A glycine, the one residue with no side chain, lies in a strand at the heart of this site, between a methionine and a histidine. The target was a bacterial BrnT family toxin, and the binder was a 120-residue nanobody.

Target sequence: MFEWDENKASLNLKKHGISFEKTQSCFSDPGIVMGHDLSHSGNEDRYIGIAKSEAGRILTFIFTIRRARNGKETFRIISSRQASSKERKAYPR

Starting nanobody: EVQLVESGGGLVQPGGSLRLSCTTSTSTFSDDSIGWYRQAPGKQRELVASIITPTITMYADSMKGRFTISRDNARNTVFLEMNNLTTEDTAVYYCNAVEDDDDDDYLFYWGQGTQVTVSS

Predicted starting complex, target first:
Amino acid sequence: MFEWDENKASLNLKKHGISFEKTQSCFSDPGIVMGHDLSHSGNEDRYIGIAKSEAGRILTFIFTIRRARNGKETFRIISSRQASSKERKAYPR
Amino acid sequence: EVQLVESGGGLVQPGGSLRLSCTTSTSTFSDDSIGWYRQAPGKQRELVASIITPTITMYADSMKGRFTISRDNARNTVFLEMNNLTTEDTAVYYCNAVEDDDDDDYLFYWGQGTQVTVSS
């Protein structure tokens, strides 16, 4: 249900200090906010998420969705960073 | 700048139904992701349902089958149909909009909320 490019995950960890494993935990946050990332939707639609990881940090992350005919979703994590101060203020709580 | 106004909340008996409305201040509404959230006293605000794109809709698992989100672009309104309500559905319900800015900036808007109370 979750996937990513391991090279991108390594670069993201080096650049932002955020693992995609930690980012995966954000999808369990009931307060998750999701939107369409129109400005970066080229060959495939991209989505933005803002949510709290299991470690308690609010992350902003980019992902794609594949939905199978049975309704099962696979989330592909593209990038992840700590939410900006503006984004944290908008996160519920 | 987007302003969101929720309406349709109120007091209802268990087993009853309500329809909530979220109306926006802008006619460019159809490009925004719009969702419904709720917050019970002492609890975290939680996703109920969201229309992320015209073709992608998500529901929290506990709401599936009882709640339906829909959009009327002509009226700049998103609806939440709530059926078979229980006391556990008592909460303030908020709508939320997410707008993508071309500069890698994201704008988030919340309404003031509408109270739903399910009580016998």
């Amino acid at each position: 249900m979750f996937e990513w490019d391991e090279n991108k995950a390594s670069l993201n960890l080096k650049k932002h200090g955020i693992s995609f494993e930690k980012t995966q935990s954000c999808f369990s946050d009931p307060g998750i906010v999701m939107g369409h990332d129109l400005s970066h939707s080229g060959n495939e639609d991209r989505y933005i998420g803002i949510a709290k990881s299991e470690a308690g940090r609010i992350l902003t992350f980019i992902f794609t969705i594949r939905r199978a005919r049975n309704g099962k979703e696979t989330f592909r994590i593209i990038s992840s960073r700590q939410a900006s101060s503006k984004e944290r203020k908008a996160y519920p709580r | 700048e987007v302003q969101l106004v929720e309406s349709g909340g109120g007091l209802v008996q268990p087993g009853g139904s309500l329809r909530l409305s979220c109306t926006t201040s802008t006619s460019t509404f159809s490009d925004d992701s719009i969702g419904w959230y709720r917050q019970a006293p002492g609890k975290q605000r939680e996703l109920v349902a969201s229309i992320i794109t015209p073709t992608i809709t998500m529901y929290a698992d506990s709401m599936k089958g009882r709640f339906t989100i829909s959009r009327d672009n002509a009226r700049n309104t998103v609806f939440l149909e709530m059926n078979n309500l229980t006391t556990e559905d008592t909460a303030v319900y908020y709508c939320n909009a997410v707008e993508d800015d071309d500069d890698d900036d994201y704008l988030f808007y919340w309404g003031q909320g509408t109270q739903v109370t399910v009580s016998s």

Residues are numbered sequentially along each chain, without an antibody numbering scheme. All structures and binding effects here were model predictions, and experiments might show something different.

At the start, the nanobody's framework lay along target residues Asp29 to Val33 and against Pro92. CDR1 and CDR2 covered the target's Met34, Gly35, His36 and Tyr47, while the acidic CDR3 reached Asp37 to His40, Ile48, Ile50 and Lys86. Each candidate was made from, and compared with, the best design so far, called the reference. All mutations were in the binder.

## Candidate 1: S33N/D100F

S33N/D100F was predicted to be strongly destabilizing for binding. In CDR1, Asn33 kept the serine's hydrogen bond to the target's His36 backbone but no longer rested on Gly35. In CDR3, Asp100 had hydrogen-bonded to target Ser39 and to the backbone of Leu38 and Ser39, whereas Phe100 only lay against Ser39. Losing those bonds was a plausible cost, though either mutation could have contributed.

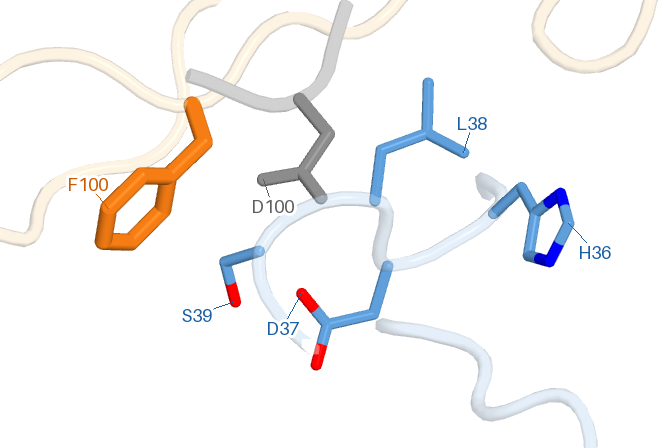
D100F beside target His36, Asp37, Leu38 and Ser39, with the old side chain in gray, the new one in orange and target residues in blue. The close-ups each come from a single predicted structure, whose polar contacts are dashed; only those that persist from model to model count as bonds in the text.

## Candidate 2: D100E/Y106F

Following D100E/Y106F, the nanobody was predicted to bind about as strongly as before, and the reference stayed. Glu100 kept the bonds to target Ser39 but lost the one to Leu38. Phe106, also in CDR3, gave up the tyrosine's hydrogen bond to target Asp37 while still covering Asp37 and Ile48, suggesting that the ring mattered more than its hydroxyl.

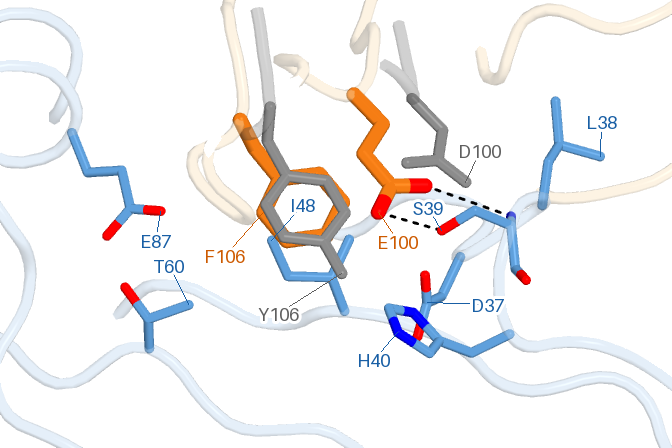
D100E and Y106F with target Asp37 to His40, Ile48, Thr60 and Glu87.

## Candidate 3: D32N/D101E

For D32N/D101E, the model indicated improved binding. Neither position 32 in CDR1 nor position 101 in CDR3 touched the target steadily, before or after, and the binder's Trp110 lost contact with target Val33. The contacts did not explain the gain. Both mutations entered the reference.

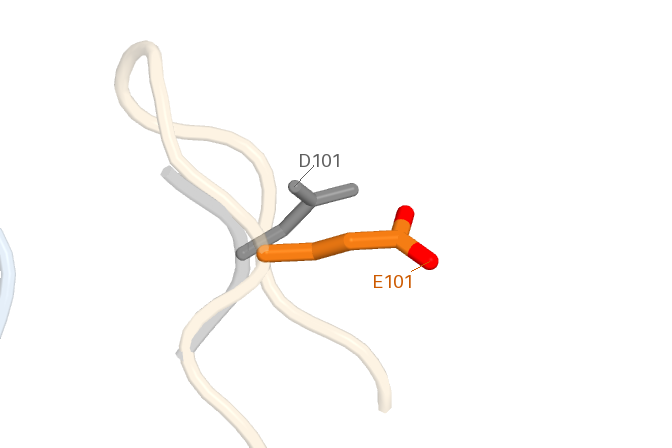
D101E, with no target residue near enough to be drawn.

## Candidate 4: D104E/F108Y

D104E/F108Y came out as strongly destabilizing in the prediction, and the binder could not be placed reliably. In the reference's CDR3, Asp104 hydrogen-bonded to target His40, and Phe108 sat on target Val33, Ile50 and Ala90. A hydroxyl may have suited that nonpolar patch poorly, but the longer acid at 104 could not be ruled out.

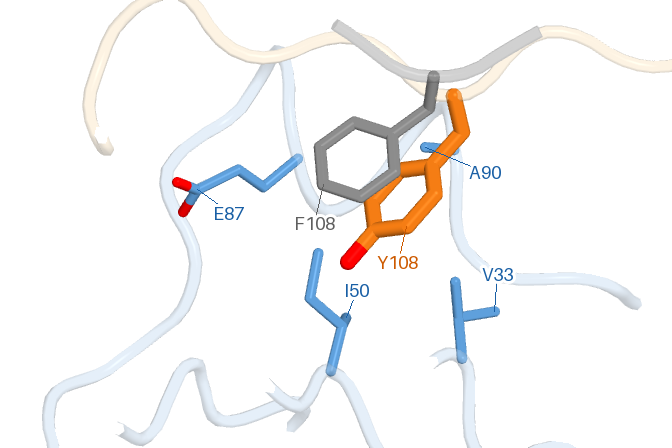
F108Y laid onto the earlier design's pose, with target Val33, Ile50, Glu87 and Ala90.

## Candidate 5: S33M

With S33M, the nanobody was expected to bind more weakly. Methionine spread over target Met34, Gly35, His36 and Tyr47, but could not replace the serine's hydrogen bond to the His36 backbone. The framework also lost its bonds to target Arg93. More contact was no benefit here, perhaps because a long side chain disturbed the close approach to the strand.

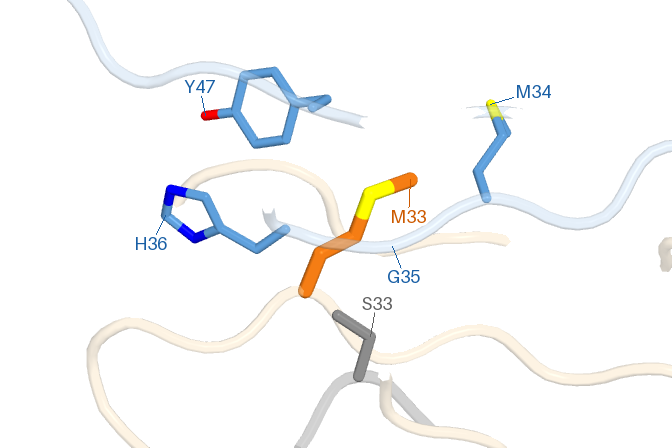
S33M against target Met34, Gly35, His36 and Tyr47.

## Candidate 6: S50G/I52F

Modelling of S50G/I52F pointed to impaired binding. In CDR2, Ser50 had only grazed target Met34, and glycine made no lasting contact. Phe52 kept the isoleucine's contacts with target Met34, Gly35 and Tyr47, but both it and the binder's Thr53 lost His36. The ring may have been too bulky, or the glycine may have loosened the loop.

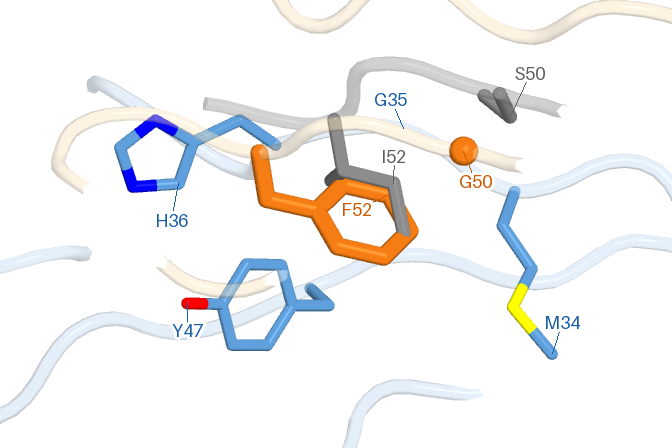
S50G and I52F near target Met34, Gly35, His36 and Tyr47.

## Candidate 7: S50V

S50V was computed to be roughly neutral for binding and was not kept. Valine, like serine, just brushed target Met34, so the added nonpolar surface apparently found little to cover.

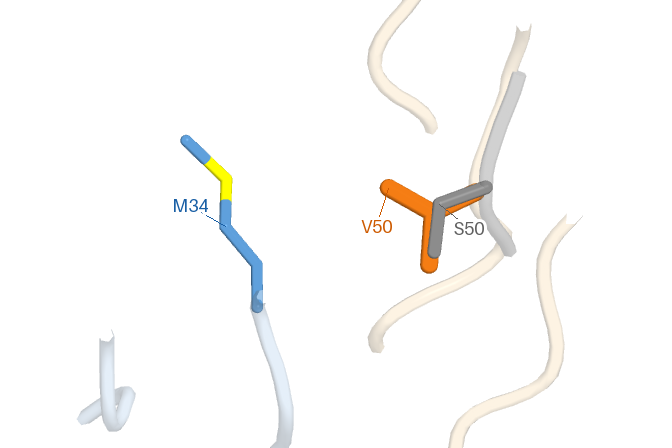
S50V next to target Met34.

## Candidate 8: D105N

After D105N, the nanobody was predicted to bind more strongly, and this became the reference. Asp105 in CDR3 had formed a salt bridge with target Lys86, while Asn105 had no persistent partner, so direct contacts did not account for the gain. Removing one charge from a crowded run of acids may have eased repulsion within the loop or with nearby target acids.

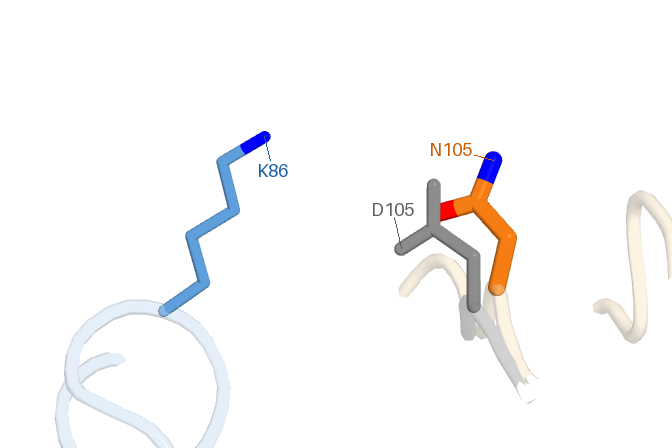
D105N with target Lys86.

## Candidate 9: S33H/Y106T

The model's output for S33H/Y106T was severely impaired binding, with no trustworthy arrangement of the complex. Histidine put a ring where serine had fitted against target Gly35, and threonine removed the ring that had covered target Asp37 and Ile48. Crowding at one site, a gap at the other, or both could have been responsible.

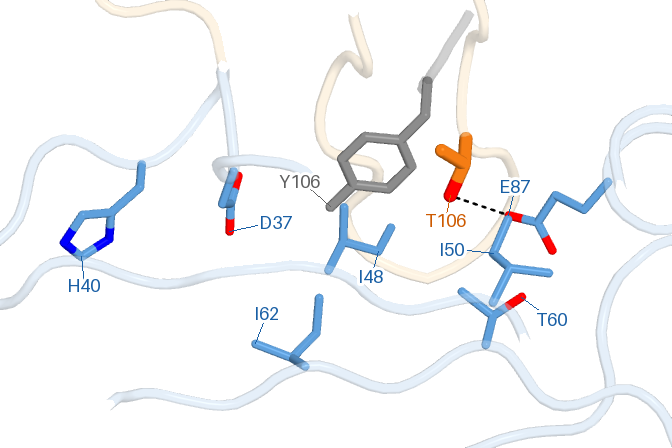
Y106T among target Asp37, His40, Ile48, Ile50, Thr60, Ile62 and Glu87.

## Candidate 10: S33D

S33D was, by prediction, strongly destabilizing, and it left the binder's position uncertain. Serine had touched target Gly35 and hydrogen-bonded to the His36 backbone. Aspartate is larger, charged and unable to donate a side-chain hydrogen bond, which probably made it a poor fit so close to the strand.

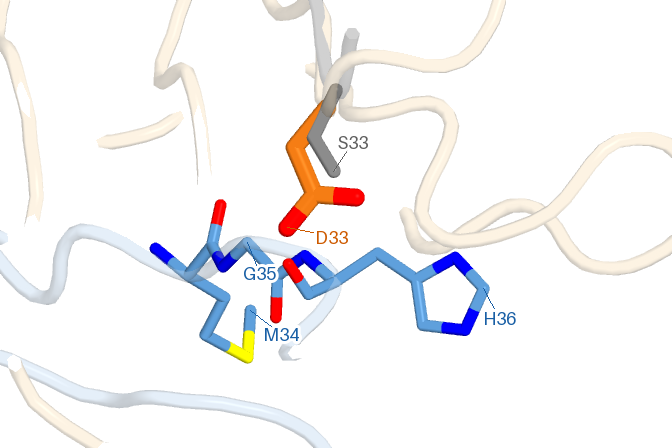
S33D laid onto the earlier design's pose, with target Met34, Gly35 and His36.

## Candidate 11: D103Y/D104W

Following D103Y/D104W, predicted binding was weaker. The two CDR3 aspartates had only skimmed target Ser39 and His40, respectively. Tyr103 settled against His40, but Trp104 made just glancing contact with target His40, Arg81 and Glu87, and the binder's Asp31 lost target Leu38. This edge of the site seemed to offer large rings little burial.

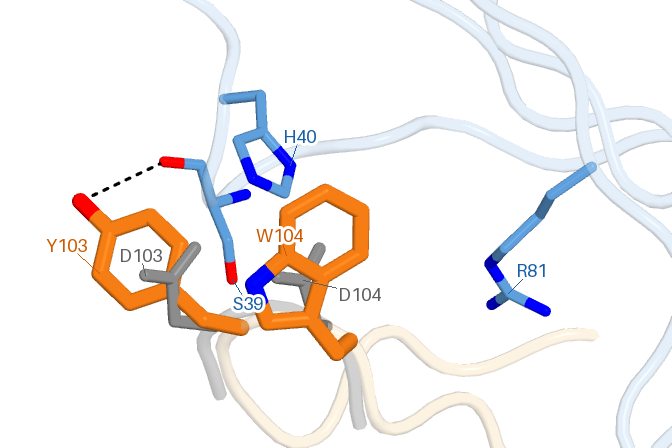
D103Y and D104W near target Ser39, His40 and Arg81.

## Candidate 12: T53L/Y106K

For T53L/Y106K, the model gave greatly impaired binding and no dependable pose. Thr53 in CDR2 had rested on target His36 and Tyr47, and Tyr106 on target Asp37 and Ile48. Lysine might in principle have paired with Asp37, but it lacked a flat face to cover Ile48. The bulkier leucine may also have been at fault.

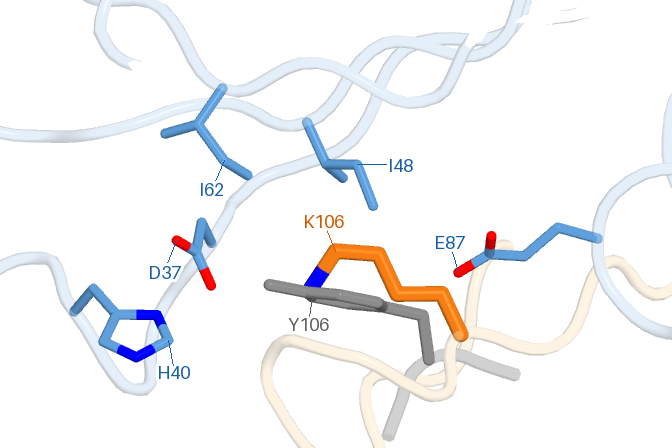
Y106K laid onto the earlier design's pose, with target Asp37, His40, Ile48, Ile62 and Glu87.

## Candidate 13: S33K/I52L

S33K/I52L was modelled as strongly destabilizing for binding. Lys33 hydrogen-bonded to the backbone of target Met34 instead of His36, and Leu52 kept target Met34 and Tyr47 but lost Gly35. Given the earlier results at position 33, the lysine was the likelier cause, though it was not tested alone.

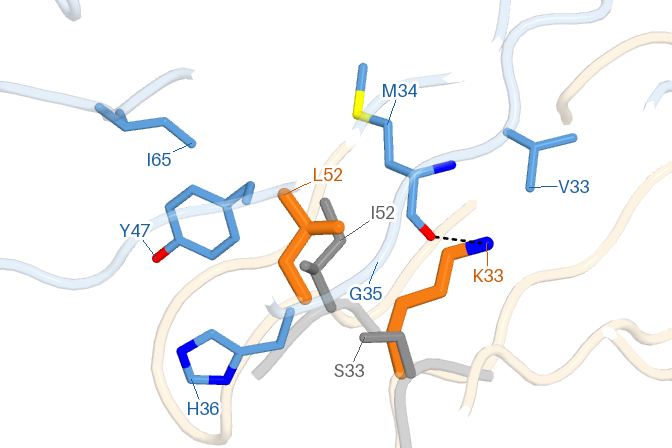
S33K and I52L with target Val33 to His36, Tyr47 and Ile65.

## Candidate 14: I52L/I56L

With I52L/I56L, the nanobody was expected to bind more strongly, and both mutations were carried forward. The CDR2 leucines kept the isoleucines' partners: target Met34, Gly35 and Tyr47 for position 52, and Tyr47 for position 56. Elsewhere, the binder's Asn105 gained a hydrogen bond to target Lys86. Leucine's different branching may have fitted this surface better, though neither mutation could be credited alone.

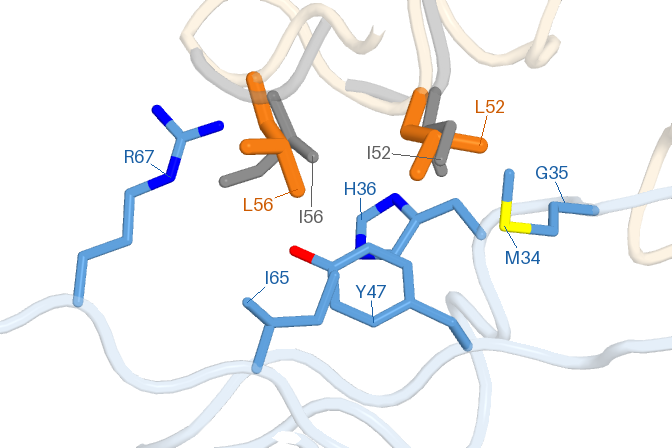
I52L and I56L with target Met34, Gly35, His36, Tyr47, Ile65 and Arg67.

## Candidate 15: D100R

The computed result for D100R was impaired binding. Arginine removed the like-charge pairing with target Asp37 and still hydrogen-bonded to Ser39, but it lost the bonds to the Leu38 and Ser39 backbone. The binder's Asp103 and Asn105 also lost their bonds to target His40 and Lys86. An acid accepting hydrogen bonds from backbone amides was apparently worth the nearby repulsion.

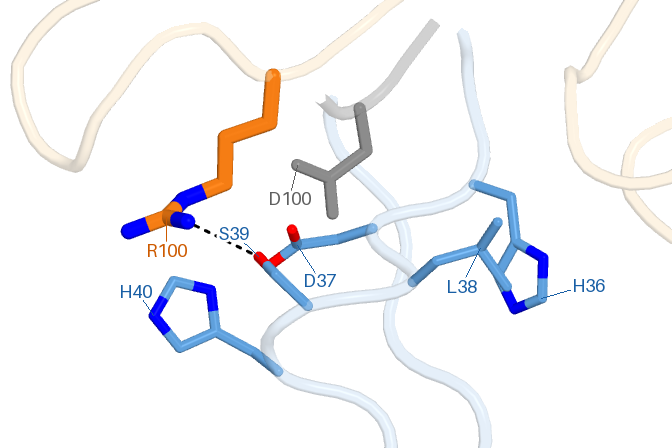
D100R beside target His36 to His40.

## Candidate 16: N96Y/Y106W

N96Y/Y106W was predicted to be about neutral and was not adopted. Position 96, at the base of CDR3, scarcely reached target Val33 with either side chain. Trp106 lost the hydrogen bond to target Asp37 but covered Asp37, Ile48 and now Ile62, again suggesting that several aromatic rings could serve here.

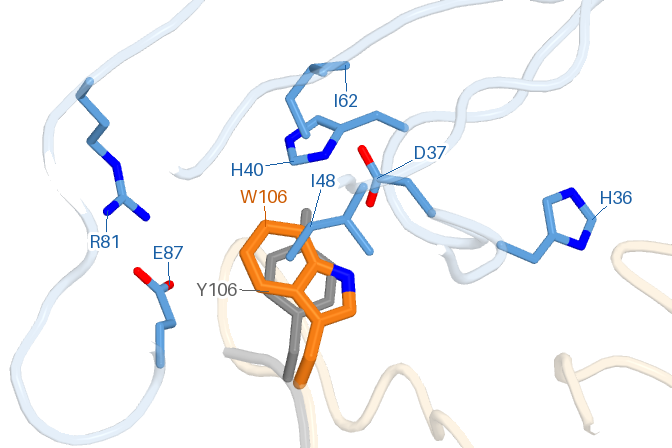
Y106W among target His36, Asp37, His40, Ile48, Ile62, Arg81 and Glu87.

## Candidate 17: N105S/F108I

After N105S/F108I, modelled binding was about as strong as before, so the reference stood. Ser105 lost the hydrogen bond to target Lys86. Ile108 no longer reached target Glu87 but still covered Val33, Ile50 and Ala90, a patch that seemed to accept an aliphatic side chain as well as phenylalanine.

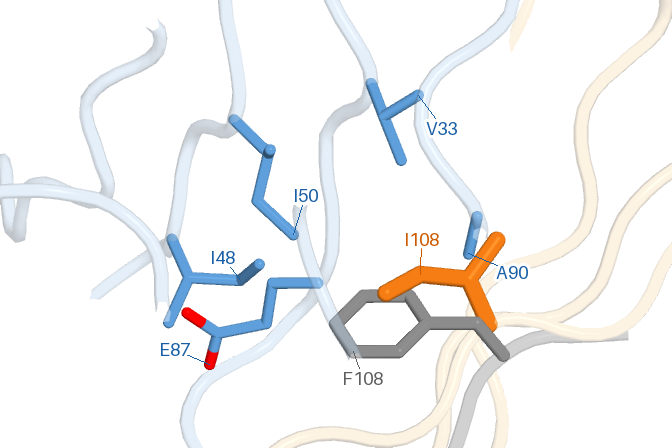
F108I with target Val33, Ile48, Ile50, Glu87 and Ala90.

## Candidate 18: M58K/F108I

For M58K/F108I, the model showed essentially unaltered binding, and neither mutation was kept. Lys58 in CDR2 stayed on target Met34 and traded the methionine's contact with Phe75 for a salt bridge to Glu73. Ile108 again held the nonpolar patch, while the binder's Asn105 lost target Lys86. Gains and losses may simply have cancelled.

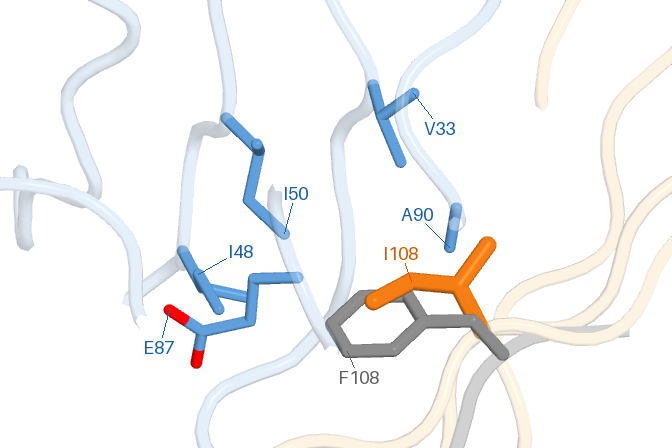
F108I against target Val33, Ile48, Ile50, Glu87 and Ala90.

## The final design

The best design was candidate 14, carrying D32N/I52L/I56L/D101E/D105N. It was predicted to bind far better than the starting nanobody, with a confidently modelled interface.

Final nanobody: EVQLVESGGGLVQPGGSLRLSCTTSTSTFSDNSIGWYRQAPGKQRELVASILTPTLTMYADSMKGRFTISRDNARNTVFLEMNNLTTEDTAVYYCNAVEDEDDDNYLFYWGQGTQVTVSS

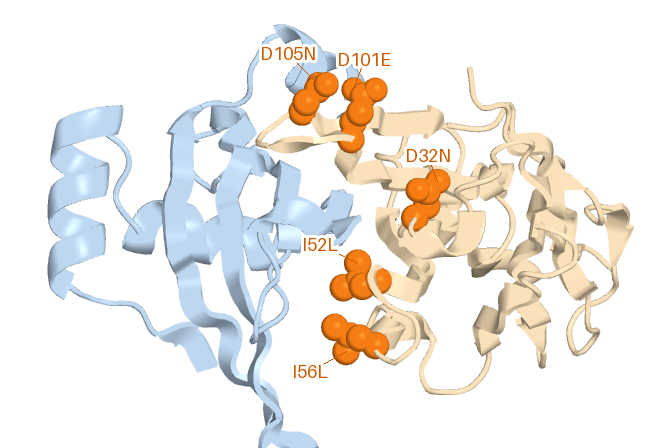
The final complex, with the target in pale blue, the binder in pale orange and side chains that differ from the start as orange spheres.

## What the target wanted

The predictions favored a small serine at binder position 33, close against target Gly35 and bonded to the His36 backbone. Every candidate that replaced it lost ground, including the single mutations to methionine and aspartate. Beside it, they favored leucines at 52 and 56 over the target surface formed by Met34 and Tyr47, with Thr53 retained. The unmutated framework supplied further contacts, from binder Tyr37, Gln44 to Leu47 and Trp110 to target Asp29, Pro30, Ile32, Val33 and Pro92.

In CDR3, the predictions favored an acid at 100 to meet the target's backbone around Ser39, an aromatic ring at 106 over target Asp37 and Ile48, and phenylalanine or isoleucine at 108 on target Val33, Ile50 and Ala90. At 105, neutral asparagine was preferred to aspartate, despite the lost salt bridge.

The clearest things to avoid were bulk or charge at 33 and arginine at 100. On weaker evidence from paired mutations, the predictions also disfavored phenylalanine at 52 or 100, large rings at 103 and 104, a non-aromatic residue at 106 and tyrosine at 108.